A surface that mixes hydrophobic side chains with charged ones poses a double problem for a binder, which must cover the former without leaving the latter stripped of water and unpaired. A major allergen from Styela presented such a surface to the nanobody examined here. Structures and effects on binding were all computed by a structure prediction model, and none was measured.

The target sequence was: MAFAGTYVLTGRVNYEKFAEASGATPEQIAKGKDVKPKTEITVNGDTYTVKRIFPNQTTTNTFTLGVPTELTLVEGKKAKATVTLEGGKLITQNENSKSVTELSGSELKETITFKGETMSRTSTRA

The starting nanobody was: QVQLQESGGGSVQAGGSLRLSCVASGSIFSRGPVDWYRQAPGKQRELVAGIVFSGSTKYGDFVKGRFTISRDNAKNTVYLQMDSLKPEDTAVYYCAAFEFDEYGLIASYWGHGTQVTVSS

The two are predicted to dock like this:
Amino acid sequence: MAFAGTYVLTGRVNYEKFAEASGATPEQIAKGKDVKPKTEITVNGDTYTVKRIFPNQTTTNTFTLGVPTELTLVEGKKAKATVTLEGGKLITQNENSKSVTELSGSELKETITFKGETMSRTSTRA
Amino acid sequence: QVQLQESGGGSVQAGGSLRLSCVASGSIFSRGPVDWYRQAPGKQRELVAGIVFSGSTKYGDFVKGRFTISRDNAKNTVYLQMDSLKPEDTAVYYCAAFEFDEYGLIASYWGHGTQVTVSS
């Protein structure tokens, strides 16, 4: 409901350190820091469709709250996760990382913790 | 595109040792973190050990010095040396590799698992 909409990336916090801890090469970091993806979220009951639009590809994932789902990432990469709604926030949990997605006014903030490092990204409703 | 293959499992008596190997194709092991997990029937998967590119390691609380994770980046191989095995270590052991994509997401790759059985 509240999350439905279109958002454009406006900022990141701790991106480079998080990426290095997660095994990214300097080339990968440089490529990614200039990208400002658009995120489109549609909601039907407990089912969410999240479309992320990058310069050269688009990913689309559909999940139902509480149901373990295999997410498709850029370049066909995969991650298994379960998304729940807790206190008005979407919690994406897998075995090694936790992501919290929250909406404050027109800002969508996504915070991810992996291997002891935390990154956030902020997108603004278009 | 990336495949992980575990090997080295088998049956052993309590107090014995096994060495598990996880081999990857491609470049994932060159920089990304690699973990070993285990899952016994009816239980959730749990972390056994993890190693990052810098060589830093982490272990599940239950390991307490009995297991050692190491990596050989030239061979794209991660090892788990398991000593002083107990019947409660009986489980399927999985290696998992992780990759940051340039858009800020974490991908995961899992092997099919190798059975470890420890008899009394």

Residues were numbered sequentially along each chain, without an antibody numbering scheme. The starting design, the initial running best, bound mainly through CDR3, whose Phe100 lay against the target's Tyr15, Phe18, Ala19, Ser22 and Ala24. Below, edited residues always belong to the binder, and the partners they contact to the target.

Introducing tyrosine in place of Asp101 and valine in place of Ile106 decreased the predicted affinity. In CDR3, Asp101 had touched Val74 and Lys77, and Ile106 had rested on Phe18 and Phe114. The candidate could not be placed reliably, so lost charge and reduced hydrophobic bulk both remained possible causes.

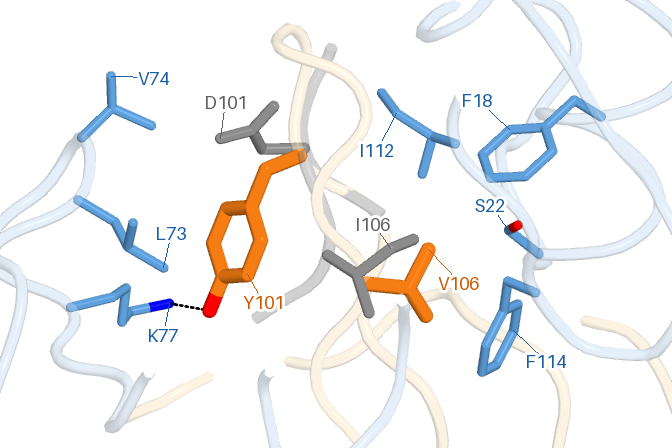
Tyrosine for Asp101 and valine for Ile106 near the target's Phe18, Val74, Lys77 and Phe114, with old side chains gray, new ones orange and target residues blue. Throughout, dashed lines are the polar contacts of just the one model drawn; the text follows the consensus of the predictions, so the two can differ.

The model suggested that serine in place of Asp35, with leucine in place of Phe98, greatly hindered recognition. Asp35 in CDR1 had formed a salt bridge with Lys115, while Phe98 in CDR3 had met Asn96 and Phe114. A charge and an aromatic ring were removed together, and no dependable pose emerged to distinguish their effects.

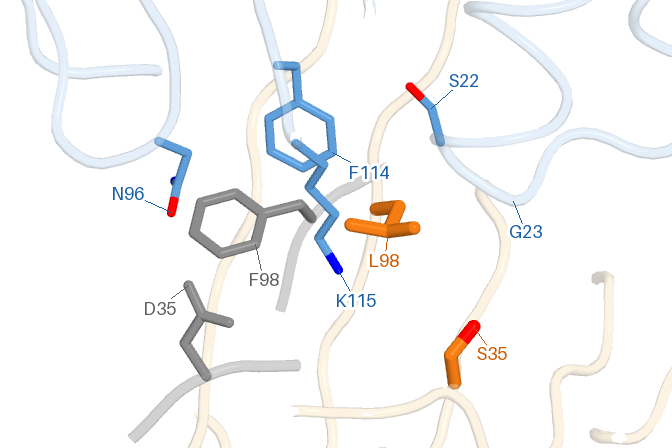
Serine for Asp35 and leucine for Phe98, with the target's Asn96, Phe114 and Lys115.

The binder bearing aspartate in place of Tyr103 was predicted to engage the target about as tightly as the running best. This CDR3 position exchanged contacts with Val35, Phe54 and Val74 for a salt bridge to Arg52, keeping its backbone hydrogen bond to Arg121. Electrostatic pairing may have compensated for lost packing, but the edit was not retained.

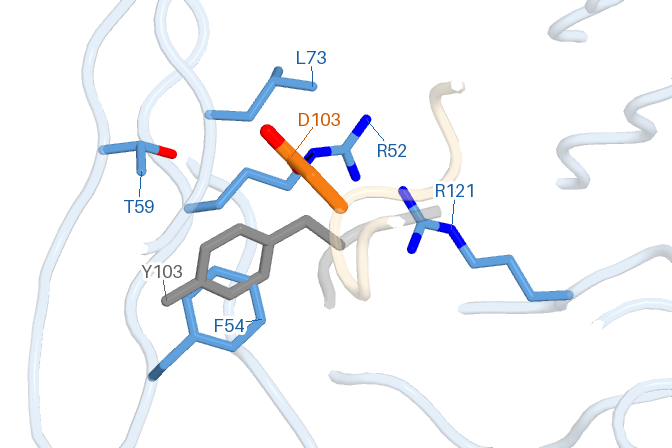
Aspartate for Tyr103 near the target's Arg52, Phe54 and Arg121, with the old binder laid onto the new pose.

Next to the running best, the candidate with isoleucine in place of Tyr103 and leucine in place of Ile106 bound far worse in the prediction. Both positions remained hydrophobic but changed shape, and the model found no convincing arrangement. Since Tyr103 had already proved replaceable, altered branching beside Phe18 and Phe114 was a possible cause, though neither edit was isolated.

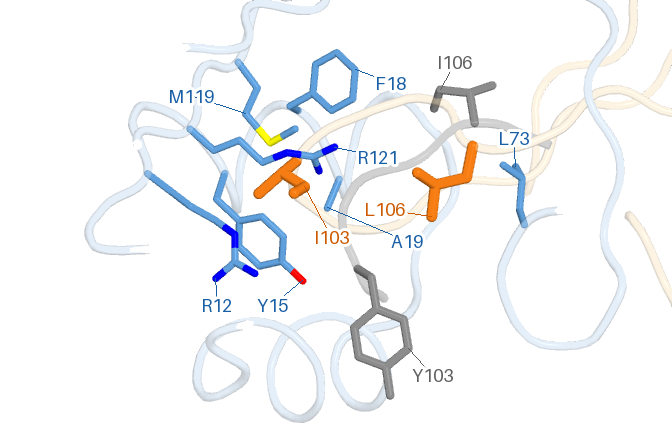
Isoleucine for Tyr103 and leucine for Ile106, laid onto the earlier design's pose near the target's Phe18, Leu73 and Arg121.

Phenylalanine in place of Ile106 was evaluated with lysine in place of Ser108, and this binder was expected to bind about as strongly as the running best. The ring kept Phe18 and Phe114 and also reached Ser22 and Ser97. The lysine, also in CDR3, traded a backbone hydrogen bond with Lys78 for a salt bridge to Glu95 and a hydrogen bond to Asn96. The added contacts brought no net benefit, and neither edit was kept.

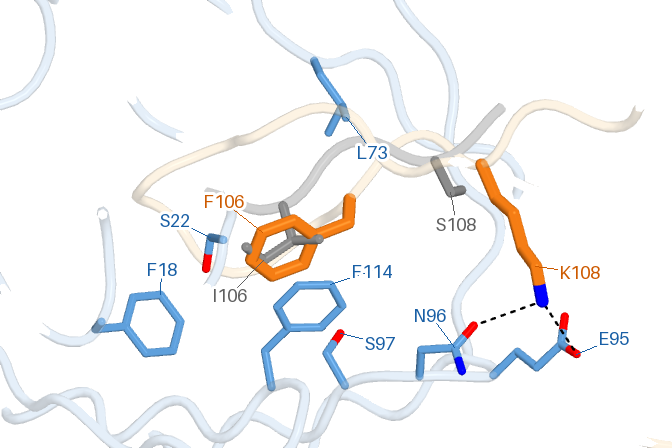
Phenylalanine for Ile106 and lysine for Ser108, with the target's Phe18, Glu95, Asn96 and Phe114.

With arginine in place of Pro33 and threonine in place of Gly104, computed binding was far stronger than that of the running best. In CDR1, the proline had touched Ser22, Phe114 and Lys115; the arginine kept Phe114 and hydrogen-bonded to the backbone of Ala21. In CDR3, the glycine's backbone bond to Arg121 gave way to threonine packing against Leu71 and Leu73, plausibly covering surface that glycine could not.

The binder's Val52 and Phe53 also reached Glu20 and Pro26, and its Tyr37 replaced Asp35 as the polar partner of the target's Lys115. These wider changes suggested a resettled interface, attributable to neither edit alone. Both were carried forward.

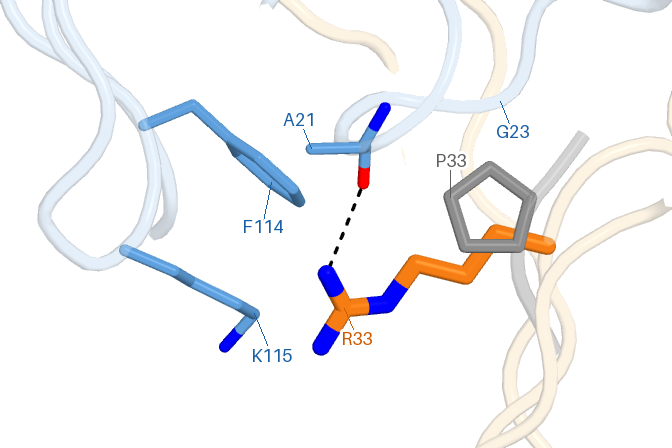
Arginine for Pro33 near the target's Ala21, Phe114 and Lys115, with the old binder laid onto the new pose.

Introducing asparagine in place of Ile106 lowered the predicted affinity. The isoleucine had by now nestled among Phe18, Ser22, Ser97, Ile112 and Phe114, its backbone bonded to Asn94 and Ser97. Asparagine hydrogen-bonded to Ser22 but otherwise held only Phe114, suggesting that a small amide was a poor match for this largely hydrophobic pocket.

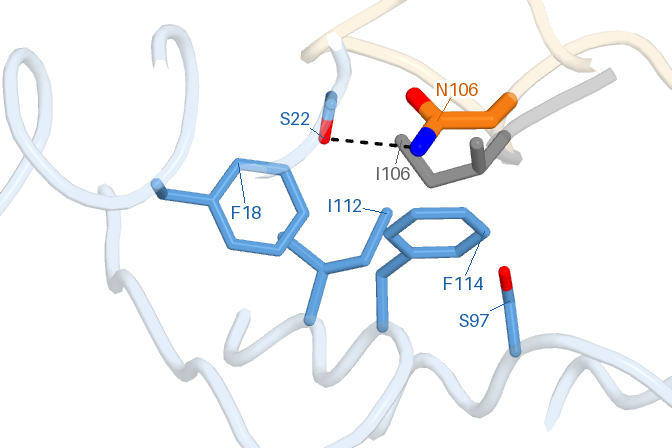
Asparagine for Ile106 among the target's Phe18, Ser22, Ile112 and Phe114.

According to the model, isoleucine in place of Val52 scarcely affected recognition. Either side chain at this CDR2 position lay against Glu20, so the extra carbon found no new partner, and valine stayed.

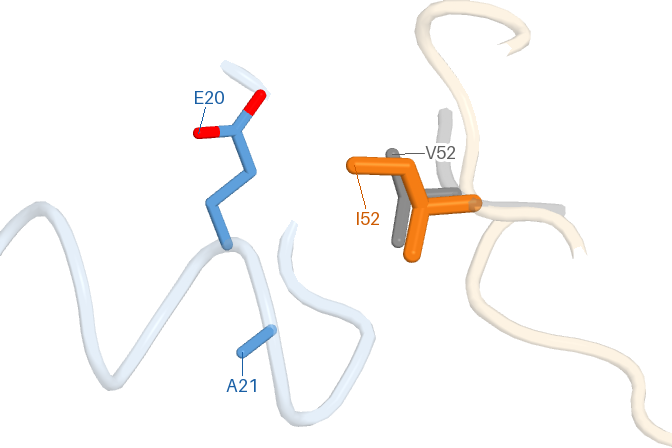
Isoleucine for Val52 beside the target's Glu20 and Ala21.

The binder bearing leucine in place of Val52 and tyrosine in place of Phe98 was predicted to engage the target more tightly than the running best. Leucine still touched Glu20, while tyrosine kept Phe114 and Lys115 but left Asn96. Elsewhere, the binder's Glu102 gained a backbone hydrogen bond to Arg121. These modest differences did not clearly explain the gain, and both edits entered the running best.

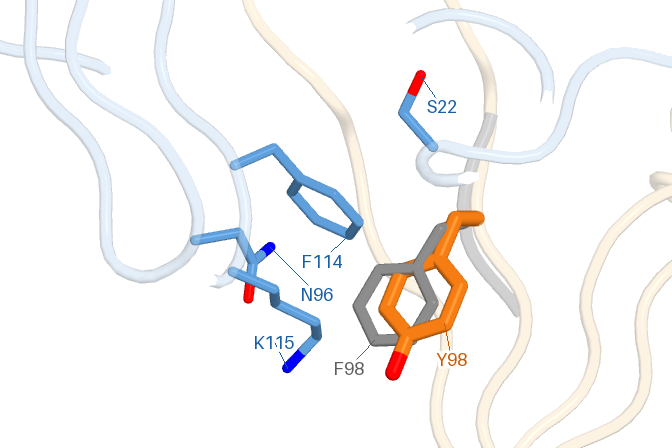
Tyrosine for Phe98, with the target's Asn96, Phe114 and Lys115.

Compared with that design, the candidate with alanine in place of Ser54 and proline in place of Tyr98 was modelled as binding far worse. Its position on the target was uncertain. Alanine lacked the hydroxyl that had bonded CDR2 to Glu20, while proline removed the ring lying on Phe114 and Lys115 and may have strained CDR3.

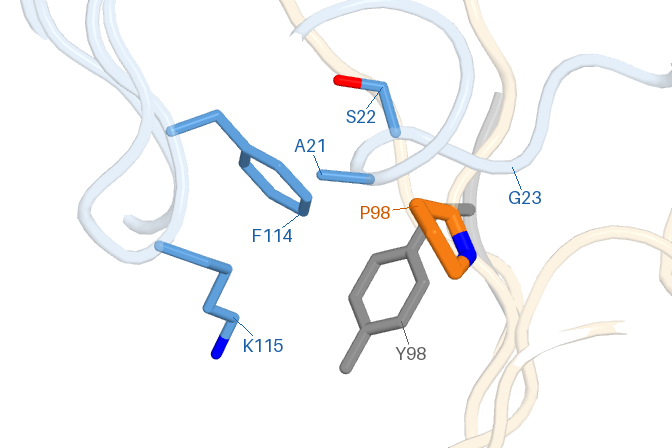
Proline for Tyr98 near the target's Ser22, Phe114 and Lys115.

When serine in place of Arg33 and tyrosine in place of Glu102 were evaluated, predicted binding was much weaker than that of the running best. Serine bonded to Lys115 instead of the Ala21 backbone. Glu102 in CDR3 had formed a salt bridge with Arg12 and also touched Tyr15 and Met119; tyrosine lay against Gly32, preserving only the backbone bond to Arg121. The neighbouring Tyr103 lost hydrogen bonds too. Leaving the target's Arg12 without these partners may have contributed, although the edits were not separated.

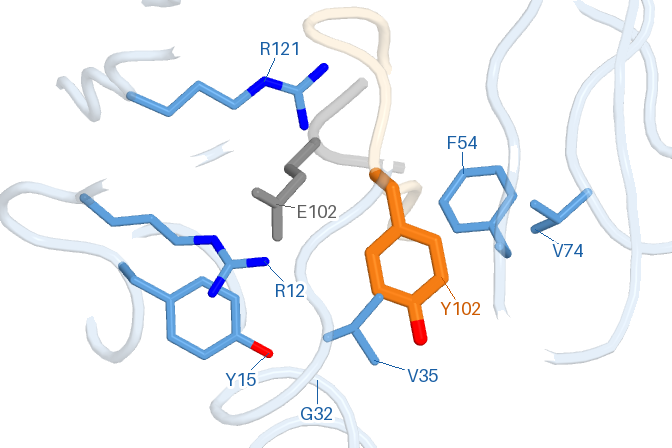
Tyrosine for Glu102, with the target's Arg12, Tyr15, Gly32 and Arg121.

For methionine in place of Ile106, computed binding fell far below that of the running best. Methionine retained Phe18, Ser22 and Phe114 but lost Ile112, Ser97 and both backbone hydrogen bonds. Hydrophobicity alone thus seemed insufficient, and the flexible, unbranched chain may have seated the loop less well.

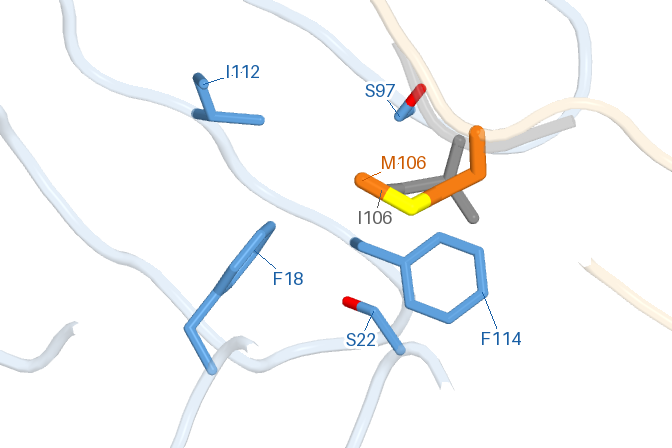
Methionine for Ile106 among the target's Phe18, Ser97, Ile112 and Phe114.

Introducing glutamine in place of Tyr98 and threonine in place of Glu102 sharply decreased the predicted affinity. The pair removed both the ring against Phe114 and the carboxylate facing Arg12. Either loss could have mattered, and no trustworthy structure was obtained to decide between them.

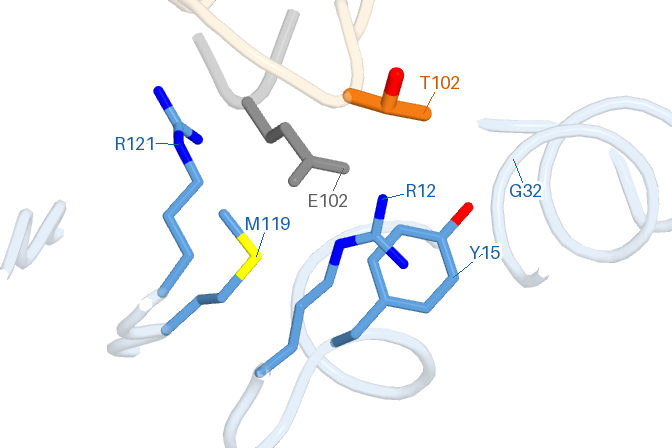
Threonine for Glu102 near the target's Arg12, Tyr15, Met119 and Arg121.

The model indicated that arginine in place of Ile28, with phenylalanine in place of Tyr103, left recognition essentially unchanged. Neither residue at position 28, in CDR1, made lasting contact. Phenylalanine gave up the hydrogen bond to Arg12 but preserved packing against Pro37, Arg52, Phe54 and Arg121, so the hydroxyl appeared dispensable. The pair was not adopted.

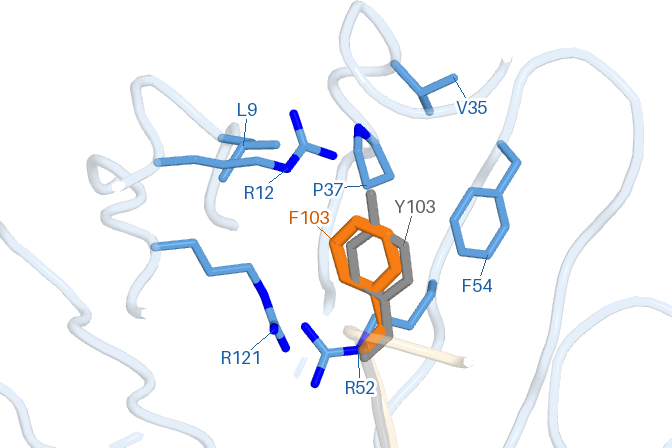
Phenylalanine for Tyr103, with the target's Arg12, Pro37, Arg52 and Phe54.

The binder bearing phenylalanine in place of Asp101 was expected to engage the target less tightly than the running best. The ring kept Leu73 and Val74 and added Lys77, but lost aspartate's hydrogen bond to the Val74 backbone. The binder's Glu102 and Tyr103 also shed contacts, suggesting that the small polar residue had helped to position the loop.

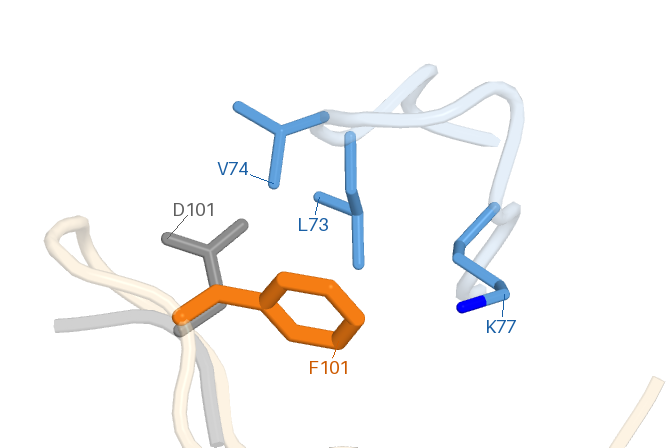
Phenylalanine for Asp101 beside the target's Leu73, Val74 and Lys77.

Next to the running best, the candidate with lysine in place of Arg31 bound about equally well in the prediction. The arginine, in CDR1, had formed a salt bridge with Glu27, whereas lysine found no consistent partner. That pairing apparently contributed little, perhaps because water competed for it, and arginine remained.

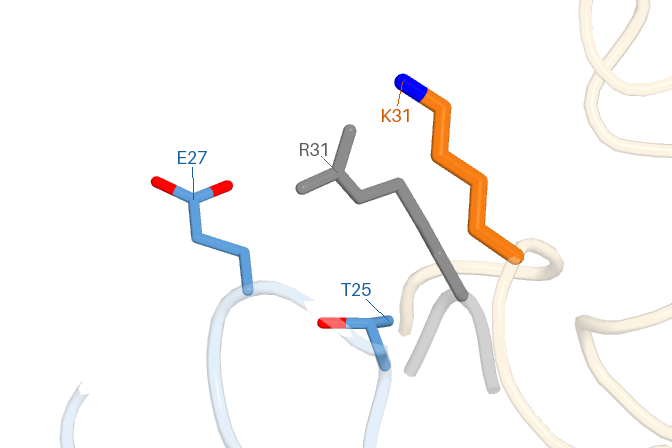
Lysine for Arg31 near the target's Thr25 and Glu27.

Glutamine in place of Glu99 was evaluated, and this binder was predicted to bind more strongly than the running best. The CDR3 side chain stayed against Lys77 but lost its salt bridge, while the binder's Ser54 gained a backbone hydrogen bond to Glu20. A neutral amide may have been less costly to desolvate, though the contacts did not establish a cause. The edit was kept.

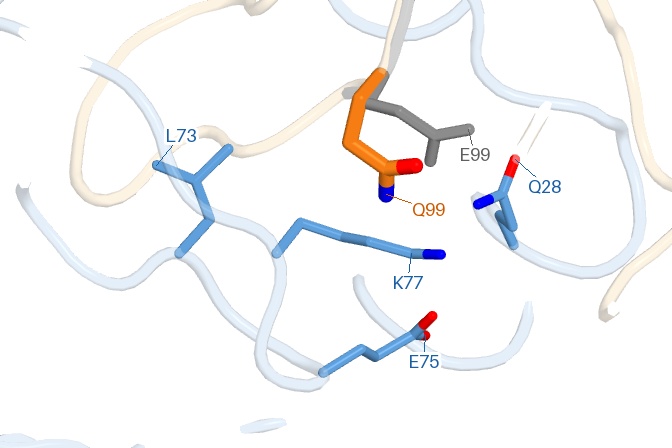
Glutamine for Glu99, with the target's Leu73, Glu75 and Lys77.

This candidate was the best overall, with a confidently modelled interface and far stronger predicted binding than the start. It carried the new residues Arg33, Leu52, Tyr98, Gln99 and Thr104.

Its sequence was: QVQLQESGGGSVQAGGSLRLSCVASGSIFSRGRVDWYRQAPGKQRELVAGILFSGSTKYGDFVKGRFTISRDNAKNTVYLQMDSLKPEDTAVYYCAAYQFDEYTLIASYWGHGTQVTVSS

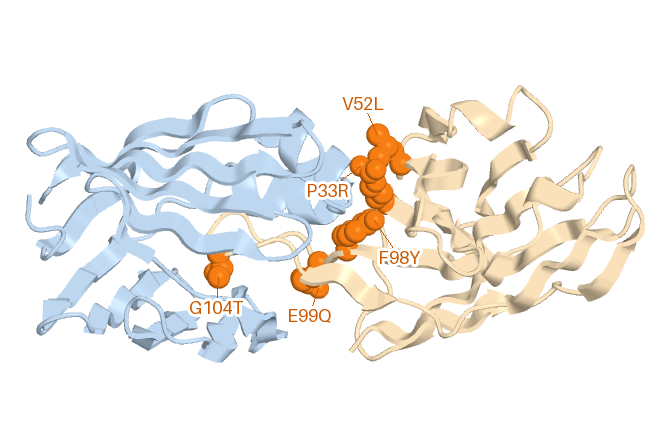
The final complex, with the target pale blue, the binder pale orange and side chains differing from the start as orange spheres.

Overall, the predictions favored an interface carried by CDR3. The binder's Ile106 suited the pocket around the target's Phe18, Ile112 and Phe114, while Phe100, never varied, covered the adjacent helix. Position 98 appeared to need an aromatic ring against Phe114, and position 102 a carboxylate facing Arg12 and Arg121, although both were edited only in pairs. Aspartate was preferred at 101 for bonding to the target's backbone, and neutral glutamine at 99. Arginine at 33, reaching the Ala21 backbone, and threonine at 104, against Leu71 and Leu73, were favored jointly, as were leucine at 52 and tyrosine at 98. Positions 28, 31 and 103 allowed some variation. The predictions argued against asparagine or methionine at 106, a bulky ring at 101, and combinations that removed the ring at 98 or the charge at 102.